Target, a bacterial 2-C-methyl-D-erythritol 2,4-cyclodiphosphate synthase: MRIGHGYDVHRLVEGRKLIIGGVLIEHSLGLLGHSDADVLLHAVMDSLLGAAGLGDIGKHFPDSAQEYKDVSSVVLLKKVANILDENAYIIENIDATIIAQKPKLAPYIEKMKEVICSTLKISSNQLNIKATTEEGLGFTGNESGISAHSVCLLNSVRDAFYVSRDMKDCTACDGCRGKG

Starting design, a 73-residue minibinder: MNALYDPSRNILQLEEPEKEEIWILKFPIGSSPADDGLTVEVDGNTVTVTTPAGTVYRAEFRPKARVLHAEEV

Here is the predicted structure of the unmutated complex.
Amino acid sequence: MRIGHGYDVHRLVEGRKLIIGGVLIEHSLGLLGHSDADVLLHAVMDSLLGAAGLGDIGKHFPDSAQEYKDVSSVVLLKKVANILDENAYIIENIDATIIAQKPKLAPYIEKMKEVICSTLKISSNQLNIKATTEEGLGFTGNESGISAHSVCLLNSVRDAFYVSRDMKDCTACDGCRGKG
Amino acid sequence: MNALYDPSRNILQLEEPEKEEIWILKFPIGSSPADDGLTVEVDGNTVTVTTPAGTVYRAEFRPKARVLHAEEV
Repeated sequence: MRIGHGYDVHRLVEGRKLIIGGVLIEHSLGLLGHSDADVLLHAVMDSLLGAAGLGDIGKHFPDSAQEYKDVSSVVLLKKVANILDENAYIIENIDATIIAQKPKLAPYIEKMKEVICSTLKISSNQLNIKATTEEGLGFTGNESGISAHSVCLLNSVRDAFYVSRDMKDCTACDGCRGKG
Repeated sequence: MNALYDPSRNILQLEEPEKEEIWILKFPIGSSPADDGLTVEVDGNTVTVTTPAGTVYRAEFRPKARVLHAEEV
């Protein structure tokens, strides 16, 4: 079992759409960033990559890479899911918190869960999303930004099992192991 | 190929004994395959799992991927 944590924050500004958890939210302000600035998905991706020991989203999807320019965070989350598959990780649980003074996010939580769970191919009972205010305190409380936390638990199939696919296709490894 | 179903995670562990190679096949969300009597067939790059009730699940091996995601056929 491996634990991971992710945190992200984006500034609220005029002239941007507000996208959280892959859901367009009706609000006068949106989040500023080089991407769709989906603060929840970024925190979730960082928690997953962190639990896998594979760095963060900036390592895997650098702002300088043209192939990721204007790519939605849902597409990046799908790519993170594929990275977990390649590294033999299974998602056990994800628990996330969105910190936003406004707008109220409760009406959107179920849709965010649908988007994330379908993207990661996990059950709805493996994901919890909470929203809270900051009591009017600090940059989230004064509506200057929105932040998110994510914690996840991964199961490592690699650590529990012998992995030797190369015995079928690897001539060097087959030679070493073919003595039996 | 050896197969072991884990009902708590809804996954099938696949092992090639002579190659010491292990794969995880994840069944679709909301599926509940039988705890026993699963038939596993590998044909080229395709894994097919048939339940005693006759439900068929299929996945494809992918380069590097150790976790496969099955679809009901």

The binder's strands and loops rest on a site that is part polar and part hydrophobic. The target offers charges at Asp85, Glu86, Glu92 and Lys121, and nonpolar surface at Ala88, Ile90, Val157, Phe161 and Tyr162. Every structure and outcome here is computed, and none comes from a measurement. Each trial makes one mutation in the template, which is the best design so far and initially the starting design.

## Trial 1: V67Y

Binder Val67, in strand 7, packs against target Asp85 and Ala88 and shares a backbone hydrogen bond with Asp85. What does V67Y do?

Prediction: The variant scores far below the template and is dropped. It cannot be placed reliably on the target, perhaps because tyrosine is too large for a spot where the two backbones meet.

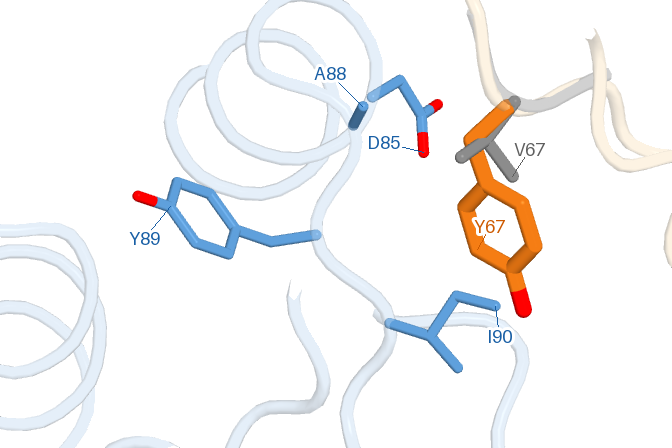
V67Y laid onto the template's pose near target Asp85, Ala88 and Ile90, with the old side chain gray, the new one orange and target residues blue. Throughout, dashed lines are the polar contacts of just the one model drawn; the text counts only contacts that most of the models share.

## Trial 2: E20V

Binder Glu20, in strand 3, has no lasting contact with the target. Does E20V matter?

Prediction: Predicted affinity decreases, so Glu20 stays. The variant's binding position is uncertain, and no lost contact explains why. The position may suit a long polar side chain better than a short hydrophobic one.

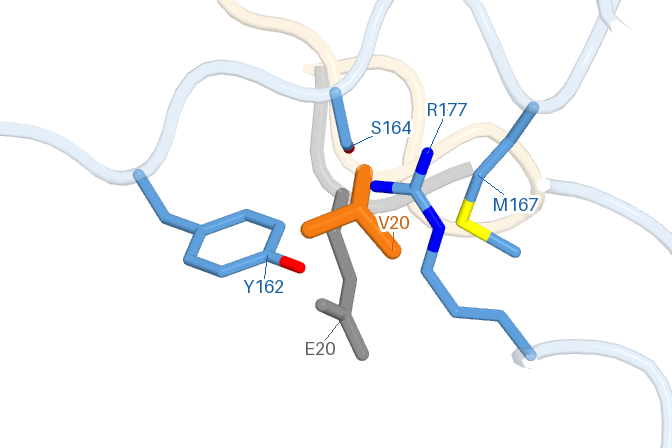
E20V laid onto the template's pose, with target Tyr162, Ser164, Met167 and Arg177.

## Trial 3: E71T

Binder Glu71 lies in a loop and has no regular partner on the target. How does E71T fare?

Prediction: It scores level with the template and is not kept. The binder shifts, but threonine finds no partner either, which suggests that this charge matters little.

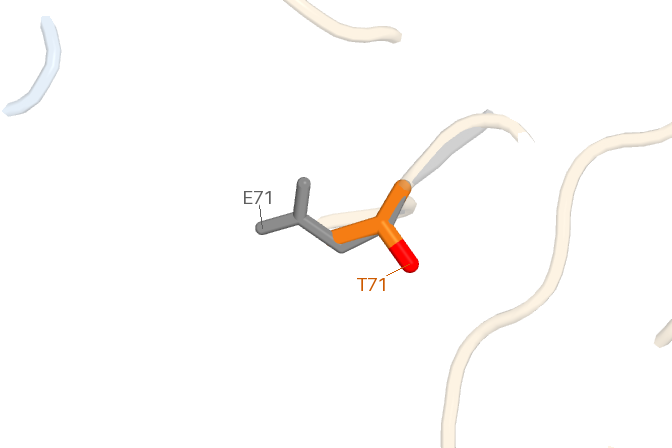
E71T with the old binder laid onto the new pose and no target residue near enough to draw.

## Trial 4: I11V

Binder Ile11, in strand 2, just brushes target Ile90. What follows when I11V shortens it?

Prediction: Predicted affinity is about the same, and Ile11 remains. The pose moves and valine also grazes Ile90, so the missing methyl group appears to contribute little in this template.

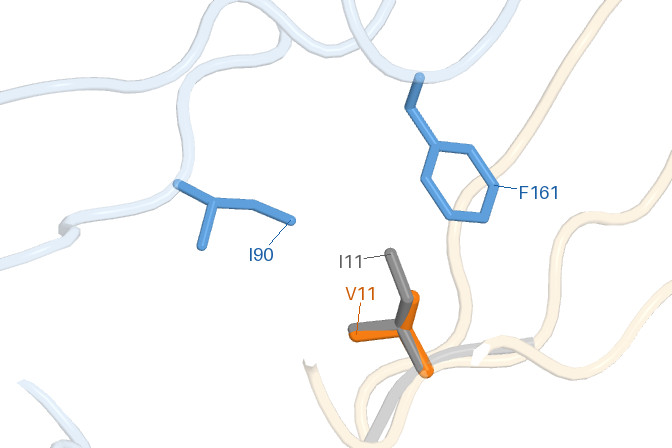
I11V near target Ile90 and Phe161, with the old binder laid onto the new pose.

## Trial 5: I29P

Binder Ile29, in a loop, lies against target Lys121, Ile122 and Ser123. What is the effect of I29P?

Prediction: Predicted affinity increases, and the variant becomes the template. Proline touches the same three residues in a shifted pose. Its ring restricts the backbone and may hold the binder's loop in a shape that fits the target's.

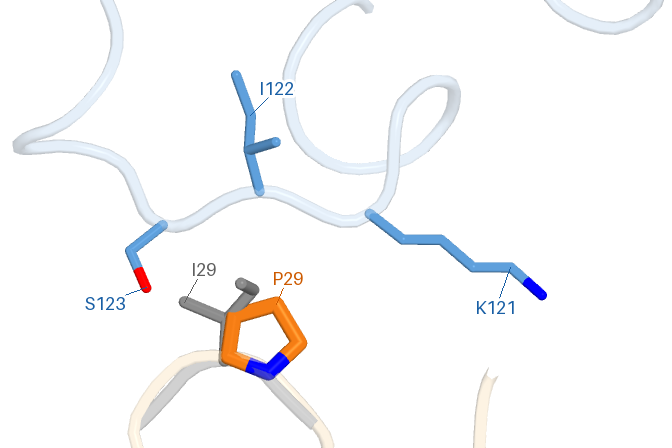
I29P beside target Lys121, Ile122 and Ser123, with the old binder laid onto the new pose.

## Trial 6: K26Y

Binder Lys26, in strand 3, forms a hydrogen bond to the backbone of target Lys121. Where does K26Y rank?

Prediction: It scores below the template, which keeps its lysine. No dependable pose emerges. A flexible lysine can bring its amine to a backbone carbonyl, and the stiffer tyrosine probably cannot match that geometry.

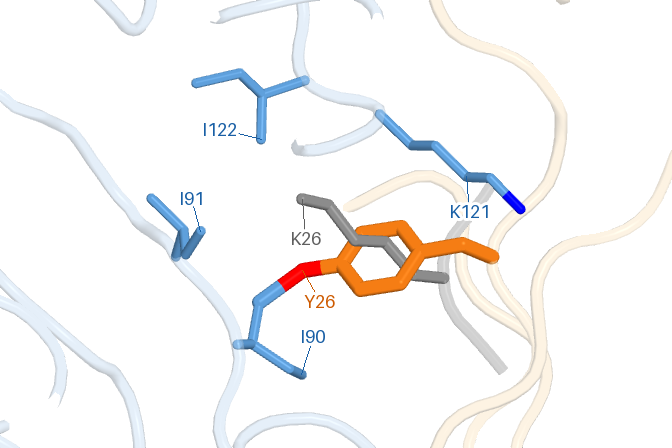
K26Y with target Ile90, Ile91, Lys121 and Ile122.

## Trial 7: R66F

Binder Arg66, in a loop, shares a backbone hydrogen bond with target Asp85, touches Ala88 and sits near the like charge of target Arg158. What happens with R66F?

Prediction: Predicted affinity decreases sharply, and the mutation is discarded. The binder no longer has a well-defined placement. Any relief of charge repulsion seems outweighed, possibly because a nonpolar ring disturbs the loop's fit against Asp85.

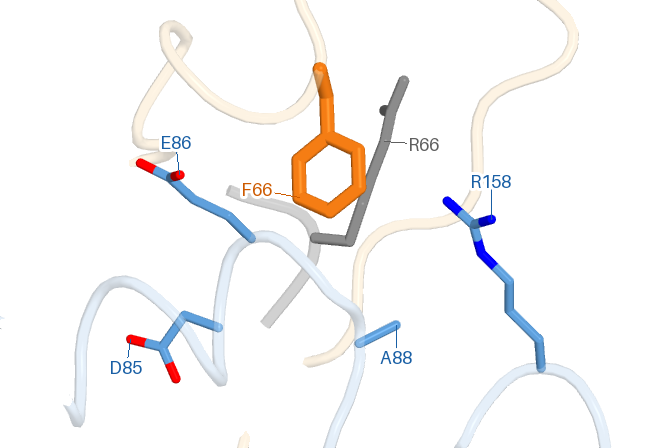
R66F laid onto the template's pose, with target Asp85, Glu86, Ala88 and Arg158.

## Trial 8: Q13F

Binder Gln13, in strand 2, rests on target Phe161. How does Q13F compare?

Prediction: The variant scores above the template and replaces it. Phe13 packs against target Ala160, Phe161 and Ser164, and its ring likely covers this largely nonpolar helix surface better than an amide does.

The binder also repositions. Its Leu4 gains contact with target Ser164 and Lys168, and its Asp6 forms a hydrogen bond to Ser164. In exchange, binder Pro29 leaves target Ser123, and binder Val67 loses its backbone bond to Asp85 and its contact with Ala88.

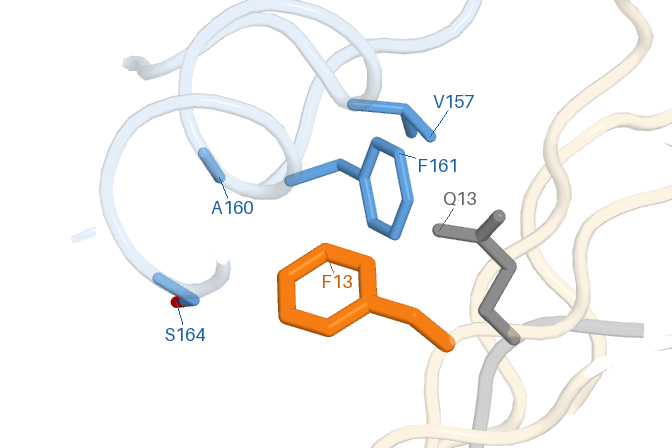
Q13F with target Val157, Ala160, Phe161 and Ser164.

## Trial 9: L4W

Binder Leu4, in strand 1, now touches target Phe161, Ser164, Arg165 and Lys168. What comes of L4W?

Prediction: Predicted affinity increases, and Trp4 is carried forward. It packs only against Lys168, while binder Asp6, Arg9 and Glu20 each lose an interaction. The contacts do not explain the gain, though a broad indole ring may lie well along a lysine side chain.

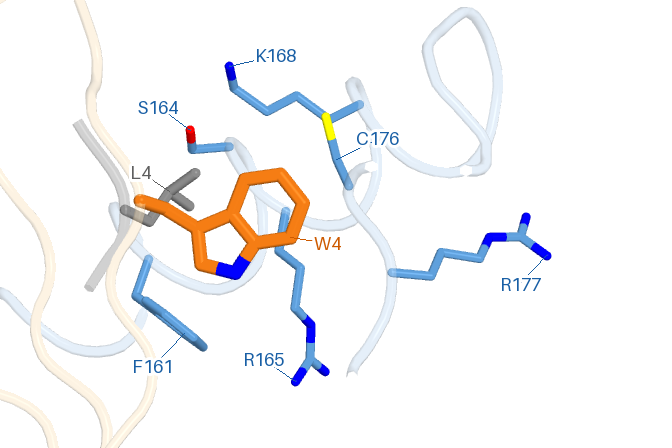
L4W with target Phe161, Ser164, Arg165 and Lys168.

## Trial 10: I22T

Binder Ile22, in strand 3, sits among target Val157, Phe161 and Tyr162. What does I22T change?

Prediction: This variant scores below the template, so Ile22 stays. Threonine keeps only the Phe161 contact. Smaller and more polar, it is probably a poorer match for this hydrophobic cluster.

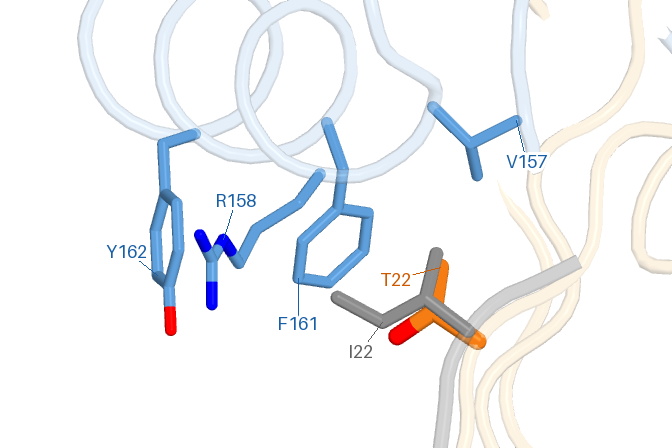
I22T with target Val157, Arg158, Phe161 and Tyr162.

## Trial 11: R66P

Binder Arg66 still has its backbone bond to target Asp85 and its contact with Ala88. How does the design respond to R66P?

Prediction: It scores far below the template, and arginine is retained. Proline touches Ala88, but the backbone bond is gone. Proline lacks an amide hydrogen, yet phenylalanine has one and also fares badly, so the shared problem may be a nonpolar ring upsetting the loop's fit.

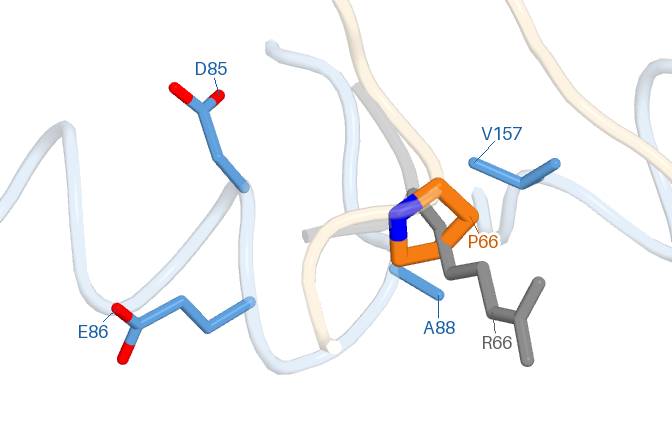
R66P with target Asp85, Glu86, Ala88 and Val157.

## Trial 12: R9Y

Binder Arg9, in a loop, forms a salt bridge with target Glu92. What is the result of R9Y?

Prediction: Predicted affinity decreases, leaving the template unchanged. Tyrosine only skims target Met1, Glu92 and Asn155. Binder Trp4 and Asp6 gain hydrogen bonds to target Ser164, and Trp4 reaches Arg165, but these apparently do not make up for the lost charge pair.

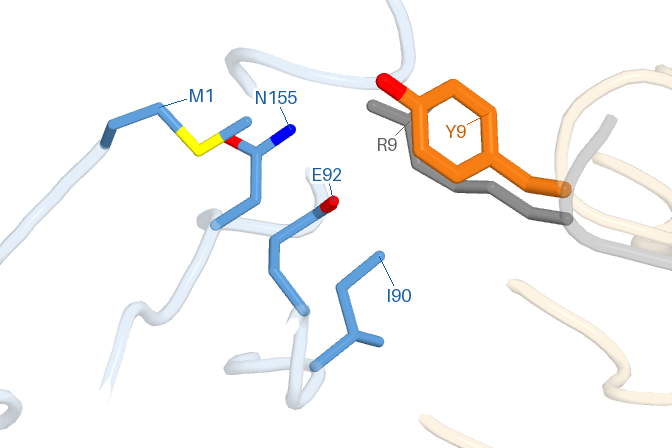
R9Y with target Met1, Ile90, Glu92 and Asn155.

## Trial 13: I24A

Binder Ile24, in strand 3, contacts target Ile90 and Val157. How does I24A turn out?

Prediction: It scores above the template and is adopted. Alanine touches only Val157, but as the pose shifts, binder Ile11 packs against target Ile90, Phe13 against Val157 and Trp4 against Ser164. Binder Val67 loses contact with Ile90. The smaller side chain may let neighbouring strands settle onto the target.

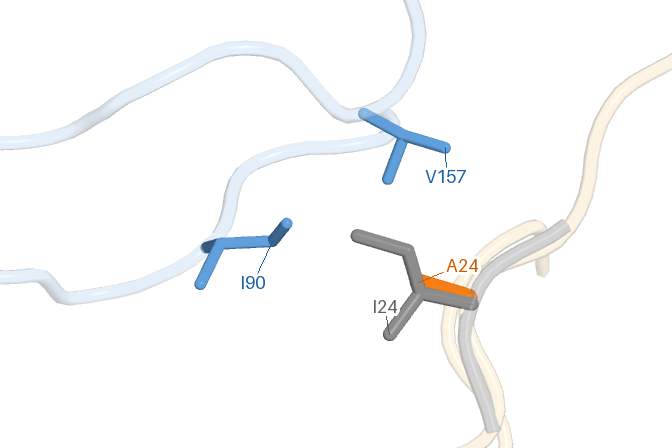
I24A with target Ile90 and Val157.

## Trial 14: V67R

In this template, binder Val67 lies against target Asp85 and again shares a backbone hydrogen bond with it. What does V67R bring?

Prediction: Predicted affinity decreases greatly, so valine stays. Arginine touches Asp85 and forms a salt bridge with it, and binder Tyr5 gains a hydrogen bond to target Lys168. However, the backbone bond to Asp85 disappears, binder Lys26 and Pro29 lose target Lys121, and binder Trp4 loses its packing against Ser164. As with tyrosine, a large side chain here likely displaces the binder.

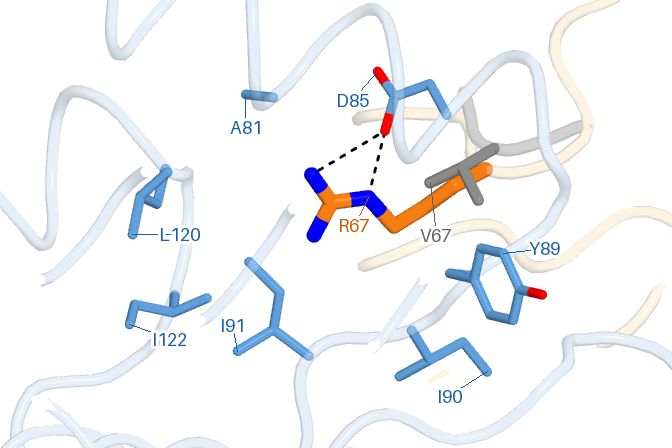
V67R with target Ala81, Asp85, Tyr89, Ile90 and Leu120.

## Trial 15: E20R

Binder Glu20 now makes glancing contact with target Arg158. What happens when E20R reverses its charge?

Prediction: The two designs score about equally, and Glu20 is kept. Arg20 makes a backbone hydrogen bond with Arg158. Taken with E20V, this suggests that a long polar side chain matters more than the sign of its charge.

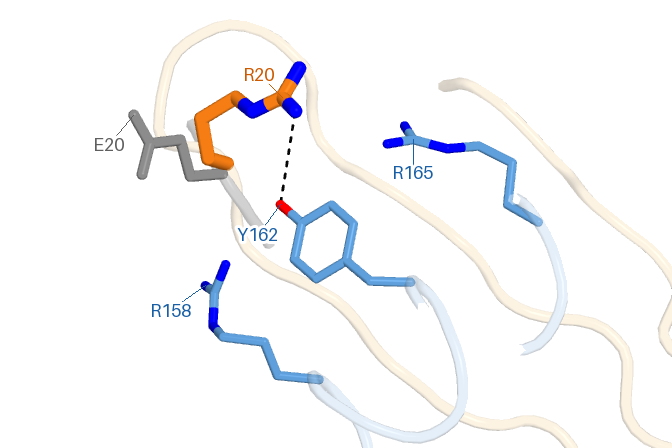
E20R with target Arg158, Tyr162 and Arg165.

## Trial 16: H69Y

Binder His69, in strand 7, forms a hydrogen bond to target Asp85 and packs against Asp85 and Lys121. Where does H69Y land?

Prediction: Predicted affinity holds steady, and the template keeps His69. Tyrosine makes the same contacts, so either polar ring seems to serve. Binder Val67 loses its backbone bond to Asp85, which suggests that losing this bond is not enough to explain the V67R result.

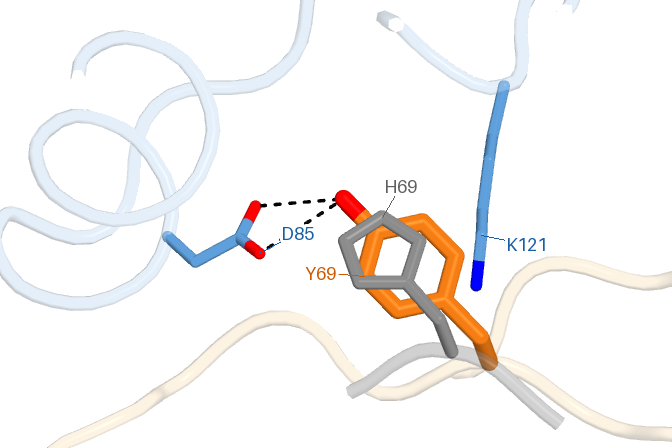
H69Y with target Asp85 and Lys121.

## Trial 17: A53D

Binder Ala53, in a loop, makes no persistent contact with the target. Does A53D have an effect?

Prediction: Predicted affinity is essentially unchanged, and the mutation is not kept. Aspartate does not engage the target either, which probably explains why the added charge is tolerated.

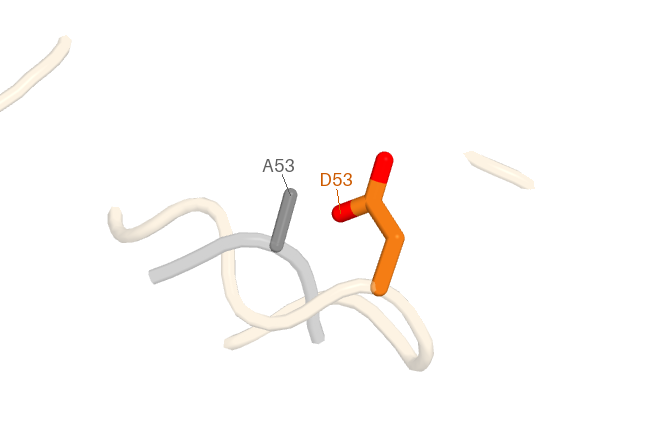
A53D, with no target residue near enough to draw.

## Which design ranks highest?

The best design carries I29P, Q13F, L4W and I24A. It scores far above the starting design, and its interface is predicted with confidence.

Its sequence: MNAWYDPSRNILFLEEPEKEEIWALKFPPGSSPADDGLTVEVDGNTVTVTTPAGTVYRAEFRPKARVLHAEEV

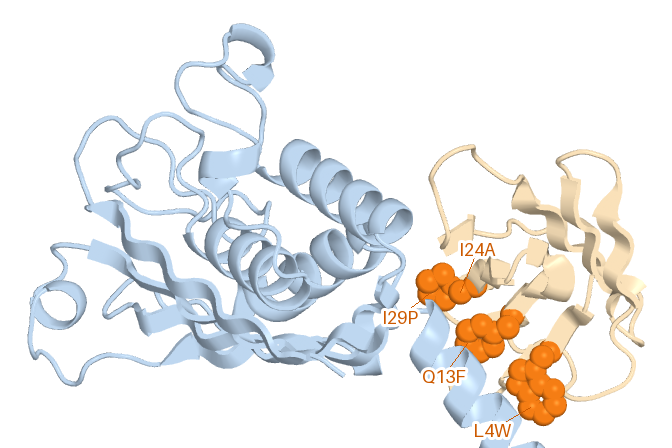
The whole final complex, with the target pale blue, the binder pale orange and the side chains that differ from the start as orange spheres.

## What does this target want from a binder?

Along the target's helical stretch from Val157 to Lys168, the predictions favor large hydrophobic binder side chains: tryptophan at position 4, phenylalanine at 13 and isoleucine at 22. Beside them they favor a small alanine at 24, facing target Val157, and a proline at 29 against the target's Lys121 loop.

The favored polar contacts run from binder Arg9 to target Glu92, from binder Lys26 to the backbone of target Lys121, and from histidine or tyrosine at binder position 69 to target Asp85. Binder Arg66 and the compact Val67 bring their backbone against Asp85, and these are the most sensitive positions tested.

Predicted affinity is best preserved by avoiding large side chains at binder position 67, phenylalanine or proline at 66, tyrosine at 9 or 26, threonine at 22 and valine at 20.